Mutations in a minibinder against an Oxalicibacterium spore coat protein U/FanG domain

A phenylalanine in a loop of the target marks one end of a long, largely nonpolar binding site that runs between β-strands. The target is a spore coat protein U/FanG domain-containing protein from Oxalicibacterium, and the binder is a 63-residue miniprotein. All structures and binding outcomes here are computed, and none has been measured.

Target sequence: MKKWIFAGLLFGLSQQASALCLAPLCSCNVSATPIAFGSFDPLPGLAQDATGSVTMTCNGAAGLLIPFRIALSSGAGTLTNRKMINGTRNLYYNIYSDTNRTTVWGDGTTGAPNVSGNVLLNLLGTLTVKYDTYGRITAGQTTLVPGTYADTIVVTLTYD

Starting binder sequence: MRTRRLRLVFPPFWSPGDALRARLLEVFDDDEDDEVDRFVAAAQSMSADEIERAFRRLARRRR

This is the structural model for those sequences.
Amino acid sequence: MKKWIFAGLLFGLSQQASALCLAPLCSCNVSATPIAFGSFDPLPGLAQDATGSVTMTCNGAAGLLIPFRIALSSGAGTLTNRKMINGTRNLYYNIYSDTNRTTVWGDGTTGAPNVSGNVLLNLLGTLTVKYDTYGRITAGQTTLVPGTYADTIVVTLTYD
Amino acid sequence: MRTRRLRLVFPPFWSPGDALRARLLEVFDDDEDDEVDRFVAAAQSMSADEIERAFRRLARRRR
Repeated sequence: MKKWIFAGLLFGLSQQASALCLAPLCSCNVSATPIAFGSFDPLPGLAQDATGSVTMTCNGAAGLLIPFRIALSSGAGTLTNRKMINGTRNLYYNIYSDTNRTTVWGDGTTGAPNVSGNVLLNLLGTLTVKYDTYGRITAGQTTLVPGTYADTIVVTLTYD
Repeated sequence: MRTRRLRLVFPPFWSPGDALRARLLEVFDDDEDDEVDRFVAAAQSMSADEIERAFRRLARRRR
């Protein structure tokens, strides 16, 4: 049949396949520039914002498509109510994935999505992507004492 | 999969400082830097609401 020959050739010629990451032939790593609030002042009762980043670097064959997810743990608090600690005292904050600080960056549970996507390696077989971490110390915390407050976050990069 | 324990938040600190000093200068005379310094030093062990209450008591006495 002459018509199916042309249709077969058109479909055959238009086919593209994206290569997926083939472990161990691709590798991704993650690093961070911490959110630095510096000295904060609870006396005015205002929120305080600062920004850091998480950077992902992938290597592998040129043209590989690498699906990924970057999850942040809750630390000492909960995903929707993170806290830093000084002894028995709590300083409440959170980490967001957007500049307006409306989307909590978490582990993919409801109300705390992870950051995810796909990366396509270039002709050099590399890609580096930076994701900003938008931090906020919540307003109205009047029971804080002077001192240093800290939290530890586990970052999990998953790529296939 | 890759898991890292990273510092995503550099530990912030709070110490009573310039803002508190500025408020105290509304109550103390220009040559009372010693009294201002003593209040700021005492505030190092107080919560924000305790500092506010102590400041209000101080302001009331000096009127």

In the starting model, the binder's first strand pairs with the target through backbone hydrogen bonds, running from target Leu157 to the loops that carry Phe40 and Pro146. The binder's helices add contacts around target Leu43 and Thr142. Each design is built on the best design so far, and its mutations are carried forward only if they improve the prediction.

A43R yields a binder predicted to grip the target less firmly than the starting design. Binder Ala43, in the second helix, only grazes target Pro146, and with arginine the complex cannot be modelled reliably. A long, charged side chain may be hard to accommodate here, but so slight a contact does not establish the cause.

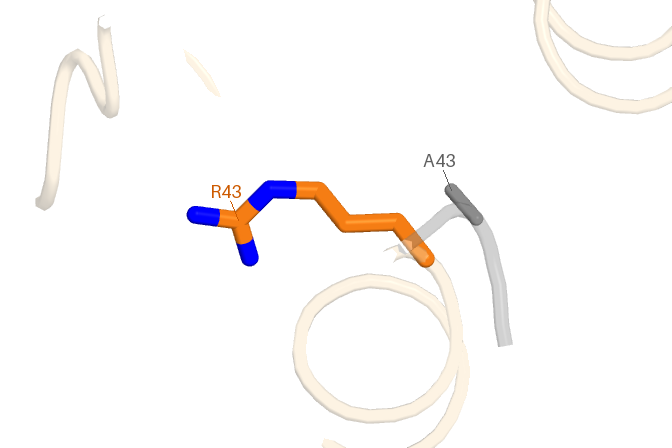
Position of A43R, with no target residue near enough to draw; close-ups show the old side chain in gray, the new one in orange and target residues in blue. Here and below, any dashes link polar atoms that lie close in one sampled model; only those that persist from model to model count as bonds in the text.

In silico, T3N/F10W should leave affinity about where it is. Binder Thr3 skims target Val154 to Thr156, whereas asparagine hydrogen-bonds to Thr156. At binder position 10, tryptophan keeps the phenylalanine's backbone bond to target Ile35 and its contact with Ala36, and also reaches Pro34. The added contacts bring no net gain, and neither mutation is kept.

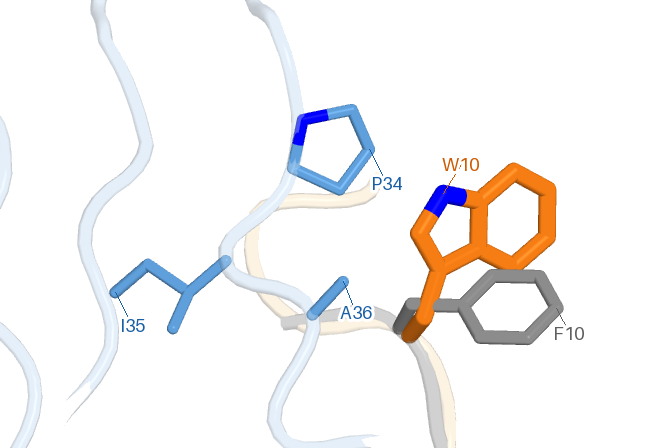
F10W beside target Pro34, Ile35 and Ala36.

Relative to the best design so far, L6K/W14L makes the predicted interaction weaker. Binder Leu6 lies against target Val30, Ser31, Ala32 and Val155, while Trp14, at the end of the same strand, nestles among Phe40, Pro42, Leu43 and Leu144 to Pro146. The variant has no dependable placement. Either a charge on a mostly nonpolar patch or the loss of the broad indole ring could be responsible.

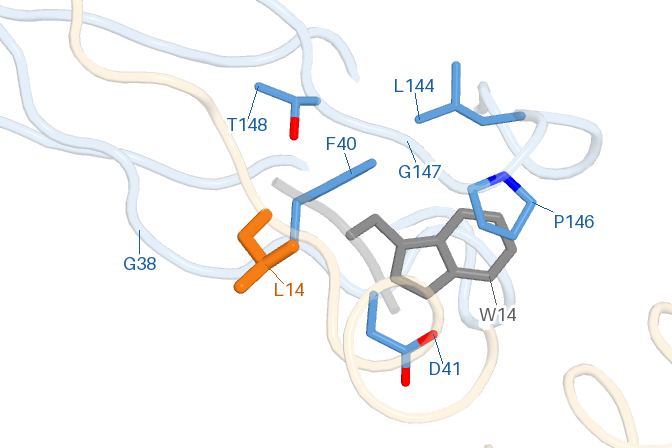
W14L with target Phe40, Asp41, Leu144 and Pro146.

With L8V/F13V, the modelled binder appears to bind less tightly. Binder Leu8 reaches target Leu72, Ile153 and Val155. Binder Phe13 rests on target Gly147 and Thr148, with backbone bonds to Gly38 and Phe40. The variant's position on the target is uncertain. Valine suits a strand, but being smaller it may leave either surface poorly covered.

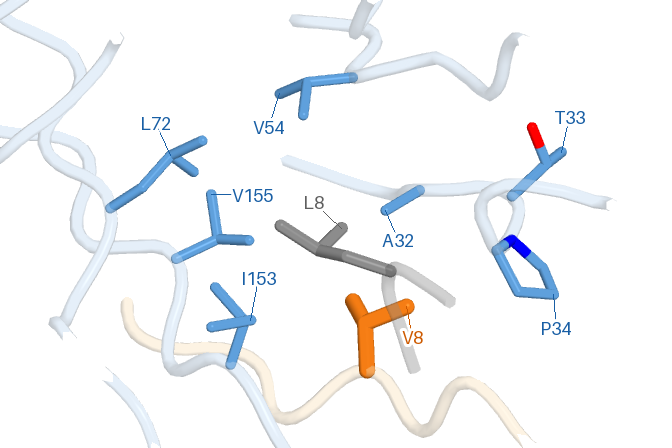
L8V among target Pro34, Leu72, Ile153 and Val155.

L20M yields a binder expected to hold the target less firmly. Binder Leu20, in the first helix, meets target Leu43, and the methionine variant gives no trustworthy complex. Both side chains are nonpolar, so leucine's branched, less flexible shape may matter, either for this contact or for the binder's own fold.

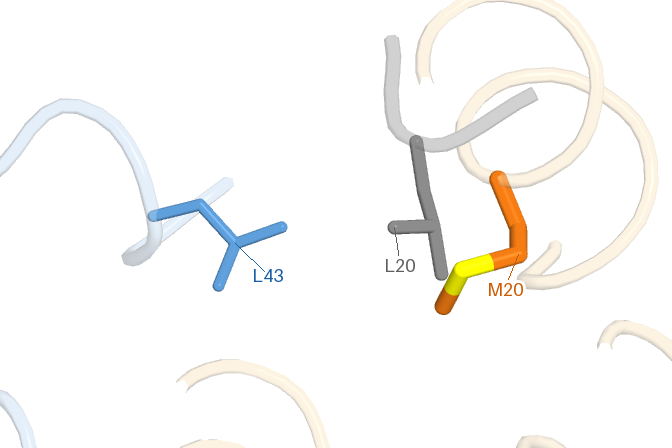
L20M next to target Leu43.

In silico, V9I/A19R should not appreciably alter affinity. Binder Val9 touches target Ile35, Phe37, Met84 and Tyr93, of which isoleucine retains Phe37 and Tyr93. In the first helix, arginine turns Ala19's marginal contact with target Asp41 into a salt bridge and also meets Pro44, while binder Trp14 loses target Leu43. The gains and losses may cancel, and the starting design stays in place.

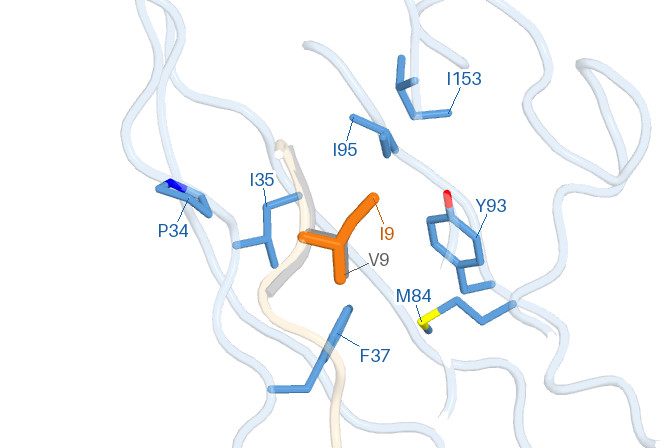
V9I with target Ile35, Phe37, Met84 and Tyr93.

Against the best design so far, R5K/W14L weakens the computed interaction. Binder Arg5 lies on target Thr152, and lysine preserves its charge, whereas leucine removes the ring wedged between the target's loops. No reliable arrangement emerges. Suspicion falls on W14L, now present in two weaker designs, although it has had a partner each time.

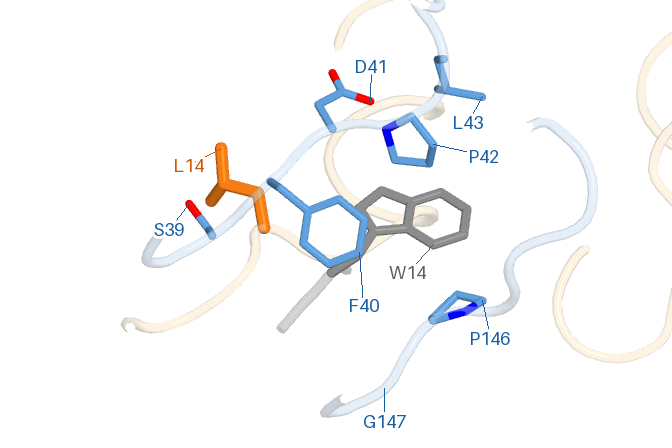
W14L near target Phe40, Pro42, Leu43 and Pro146.

With T3A/S15A, the binder is predicted to bind about as tightly. Binder position 3 only brushes the target strand around Thr156, and position 15, in a loop, only brushes target Pro146, both before and after. Neither hydroxyl group seems to contribute much, and the alanines are not carried forward.

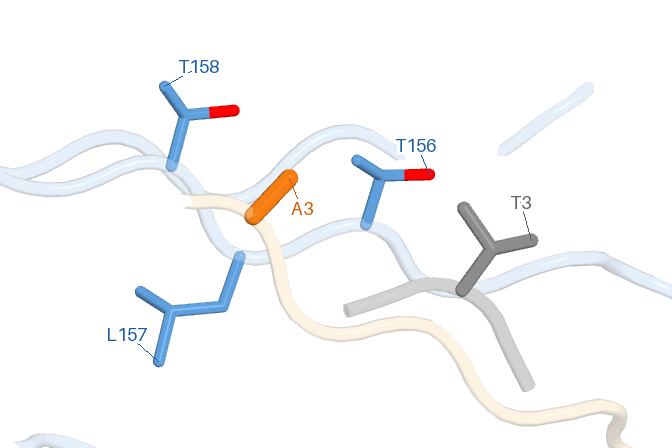
T3A alongside target Thr156, Leu157 and Thr158.

V9Q/S47T gives a binder whose predicted grip is essentially unchanged. Glutamine at binder position 9 leaves valine's nonpolar contacts and hydrogen-bonds to target Thr152, while threonine in the loop at 47 touches target Thr143 as serine does. Binder Phe10 picks up target Phe37, and Thr3 picks up Thr158. The strand seems able to resettle around a polar residue, but the pair is not retained.

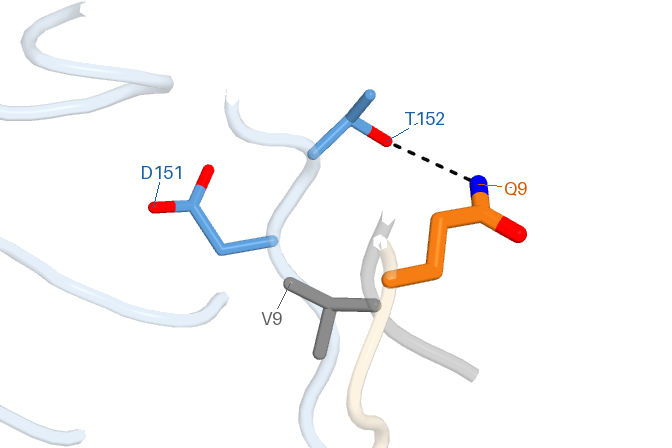
V9Q by target Asp151 and Thr152.

In silico, W14L alone should lower affinity. Without the tryptophan's packing against target Phe40, Pro42, Leu43 and Leu144 to Pro146, the binder cannot be placed with confidence. This mutation is therefore sufficient to account for the two earlier losses that include it, leaving the effects of L6K and R5K unresolved. Leucine is nonpolar too, so the size and flatness of the indole probably matter.

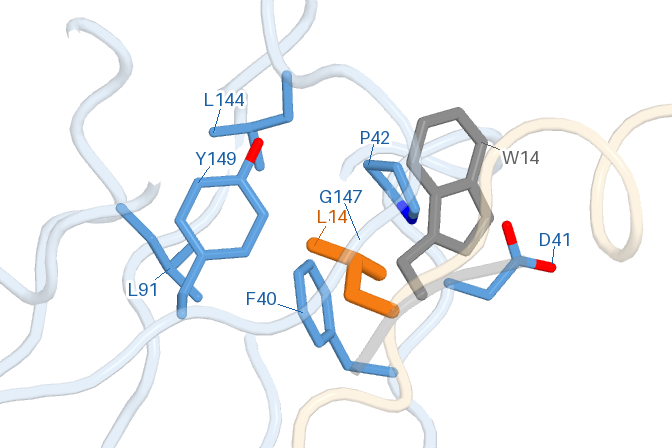
W14L amid target Phe40, Pro42, Leu144 and Gly147.

Relative to the best design so far, R5V makes the modelled interaction neither stronger nor weaker. Arginine's contact with target Thr152 gives way to a faint approach to Thr152 through Val154. Binder position 5 apparently needs neither length nor charge, and with nothing gained, the arginine stays.

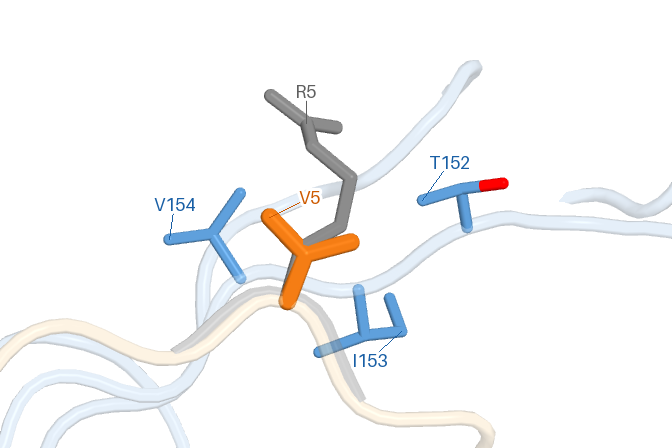
R5V over target Thr152, Ile153 and Val154.

With P12V, the binder is predicted to bind far more tightly, and this becomes the best design so far. Binder Pro12 contacts target Phe40, Met84 and Tyr149. Valine keeps these and the backbone bond to Tyr149, and adds Phe37, Ser39 and Leu91. Binder Leu8, Val9 and Phe10 gain target Pro34, Thr152 and Phe37, respectively, although Trp14 loses Phe40. Valine probably fills this hydrophobic pocket better, and it suits a strand better than proline, which lacks a backbone NH. The front of the binder strand also pairs differently in this model: Arg2 now bonds to target Tyr159 in place of Leu157, and Phe10 to Asp151 in place of Ile35.

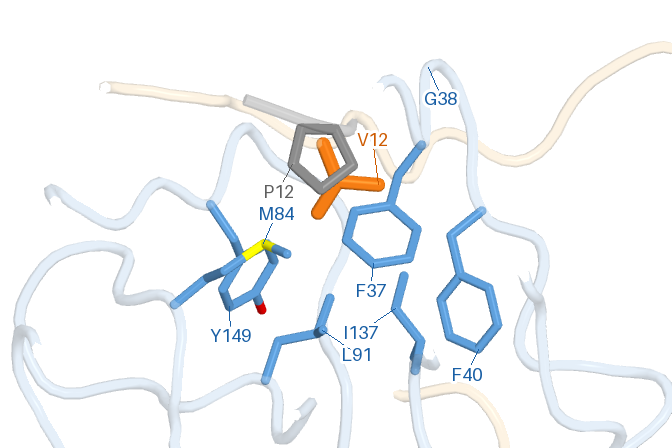
P12V surrounded by target Phe37, Phe40, Met84, Leu91 and Tyr149.

R2E yields a binder expected to grip just as firmly as the P12V design. Glutamate loses arginine's contact with target Ala23 but keeps the packing and backbone bond with Tyr159. Tolerance of a charge reversal suggests that binder position 2 works mainly through its backbone. The mutation is not kept.

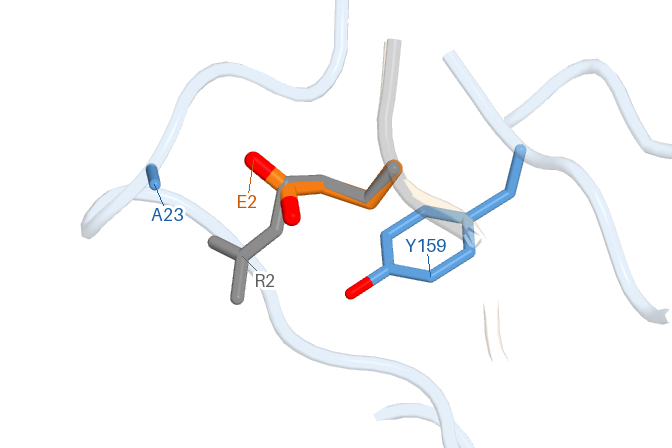
R2E with target Ala23 and Tyr159.

In silico, F10L/D49G should raise affinity, and both mutations join P12V in the best design so far. Binder Phe10 contacts target Pro34, Phe37, Met84, Tyr93 and Ile153, whereas leucine contacts Pro34, Ile35 and Tyr93 and keeps the backbone bond to Asp151. In the third helix, glycine preserves Asp49's backbone bond to target Thr142 but loses its packing there. Binder Val9 and Val12 also lose packing on target Thr152 and Tyr149, respectively. The contacts do not explain the gain. An easier fit for leucine or removal of the acidic side chain could help, but neither is tested alone.

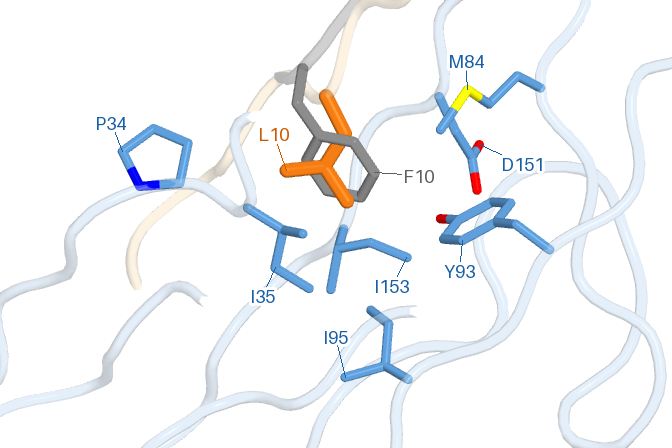
F10L near target Pro34, Ile35, Tyr93 and Ile153.

Compared with this new best design, A19S neither strengthens nor weakens the predicted interaction and is set aside. Serine hydrogen-bonds to target Asp41, which alanine scarcely reaches. As with the earlier salt bridge from this position, a polar contact at the rim may be worth little, because water competes for both partners.

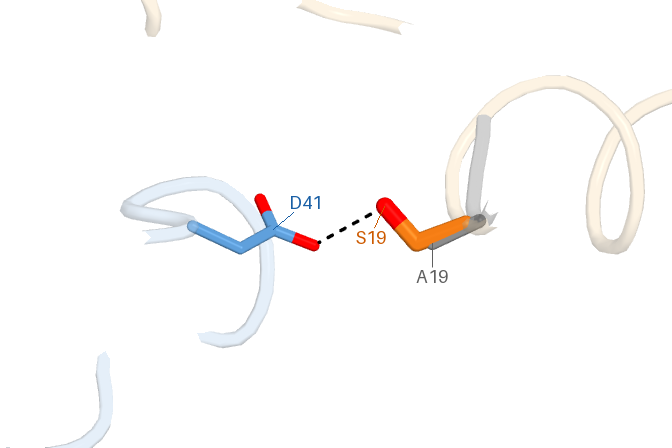
A19S facing target Asp41.

With W14H, the modelled binder appears to bind far less tightly. Binder Trp14 now lies against target Asp41 to Leu43 and Leu144 to Pro146, and also hydrogen-bonds to the backbone of Leu144. The histidine variant has no credible placement. Histidine is aromatic and can donate a hydrogen bond, but it is smaller and more polar, and like leucine it probably cannot span the two loops.

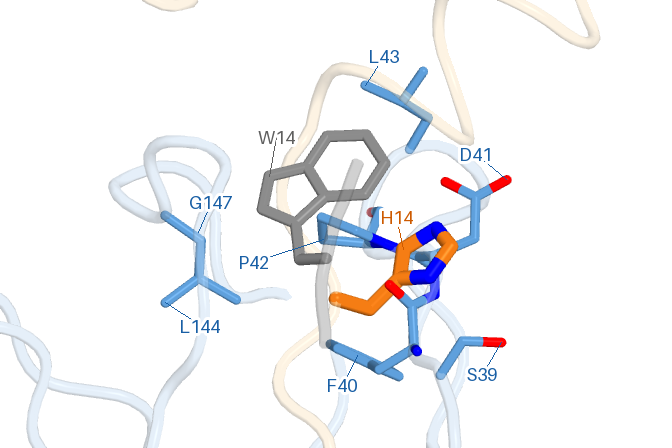
W14H with target Asp41, Pro42, Leu43 and Leu144.

L6E/V12Q yields a binder with a much weaker predicted grip. Glutamate at binder position 6 keeps target Ser31 and Val155 but loses Val30, Ala32 and the backbone bond to Val155. Glutamine at 12 stays against target Phe40, Met84 and Leu91 and bonds to the Gly38 backbone, but loses Phe37 and Ser39. Binder Phe13 loses its backbone bonds to target Gly38 and Phe40, and Arg2 loses Ala23, although Leu8 gains Ile153 and Trp14 regains Phe40. Polar groups on nonpolar surfaces and disrupted strand pairing are likely causes, but the cost cannot be divided between the mutations.

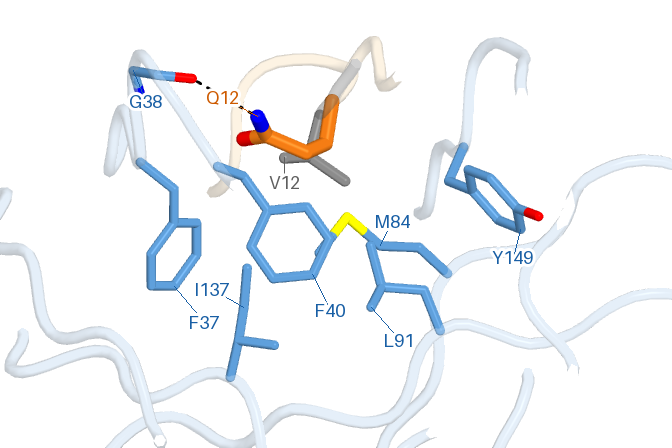
V12Q among target Phe37, Gly38, Phe40, Met84 and Leu91.

In silico, L8I/I51T should have little effect on affinity. Isoleucine at binder position 8 trades packing on target Ala32 and Pro34 for Ile153, keeping Val155 and the backbone bond to Ile153. Threonine at 51, in the third helix, still touches target Leu43. Binder Leu6 loses target Ala32, and Trp14 loses its bond to the Leu144 backbone, which suggests that this bond is not the tryptophan's main contribution. Neither mutation is adopted.

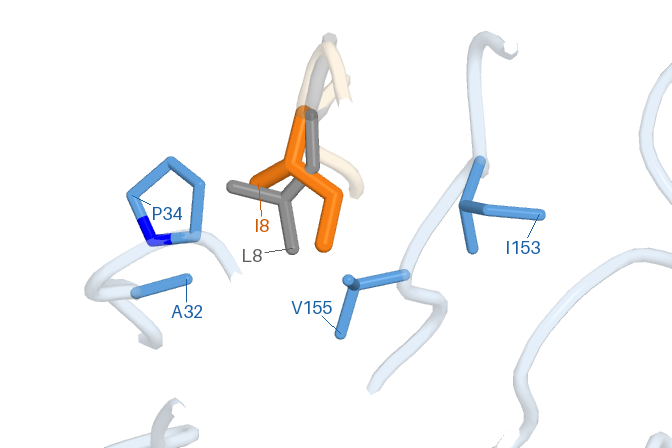
L8I with target Ala32, Pro34, Ile153 and Val155.

Relative to the best design so far, R2S/W14R makes the computed interaction much weaker. The mutations remove the side chain that meets target Ala23 and Tyr159 and put a flexible, charged one between the largely nonpolar loops, and the complex is no longer modelled reliably. W14R is the likelier cause, since position 2 tolerates glutamate and every other replacement of Trp14 is predicted to weaken binding, but it is not isolated here.

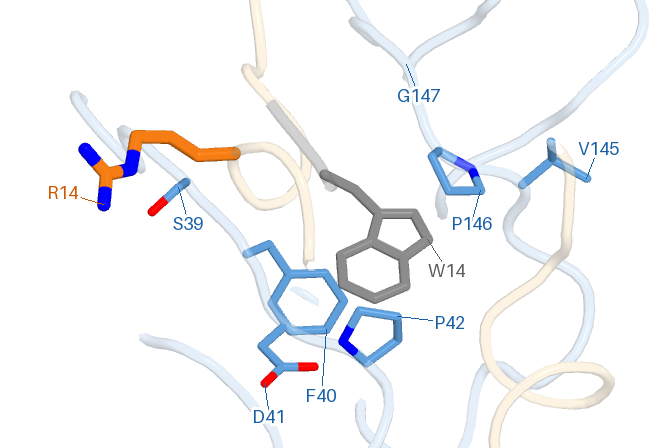
W14R beside target Phe40, Asp41, Pro42 and Pro146.

The best design overall carries F10L/P12V/D49G. It is predicted to bind far better than the starting design, and its interface is modelled with confidence.

Final binder sequence: MRTRRLRLVLPVFWSPGDALRARLLEVFDDDEDDEVDRFVAAAQSMSAGEIERAFRRLARRRR

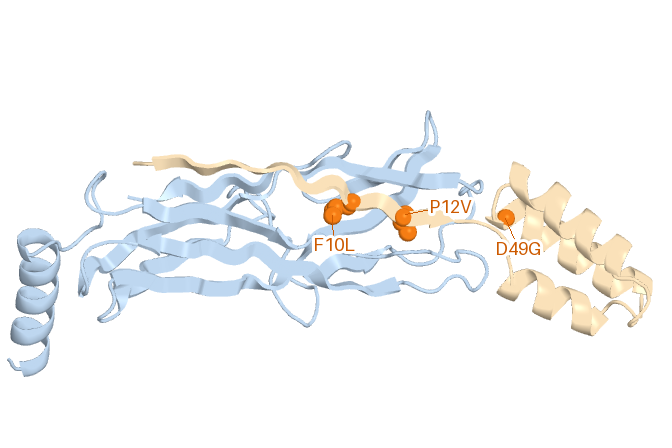
The final complex, with the target in pale blue, the binder in pale orange and side chains that differ from the start as orange spheres.

For this target, the predictions favor a binder strand that pairs by its backbone with target Gly147 to Tyr159 and, through binder Phe13, with Gly38 and Phe40. They favor tryptophan at binder position 14, between the target's Pro42 and Pro146 loops, and a compact, strand-compatible hydrophobic residue such as valine at 12, against Phe37, Phe40, Met84 and Leu91. Leucine at 20 is preferred to methionine beside target Leu43. The support comes only from paired mutations for leucine at 6, leucine or isoleucine at 8, leucine at 10, phenylalanine at 13 and glycine at 49.

Binder positions 2, 3, 5, 9, 15, 19, 47 and 51 tolerate the changes noted as neutral, and new polar contacts at 3, 9 and 19 bring no net predicted gain. The predictions disfavor replacing Trp14, proline at 12, arginine at 43 and, less certainly, charged or polar side chains at 6 and 12.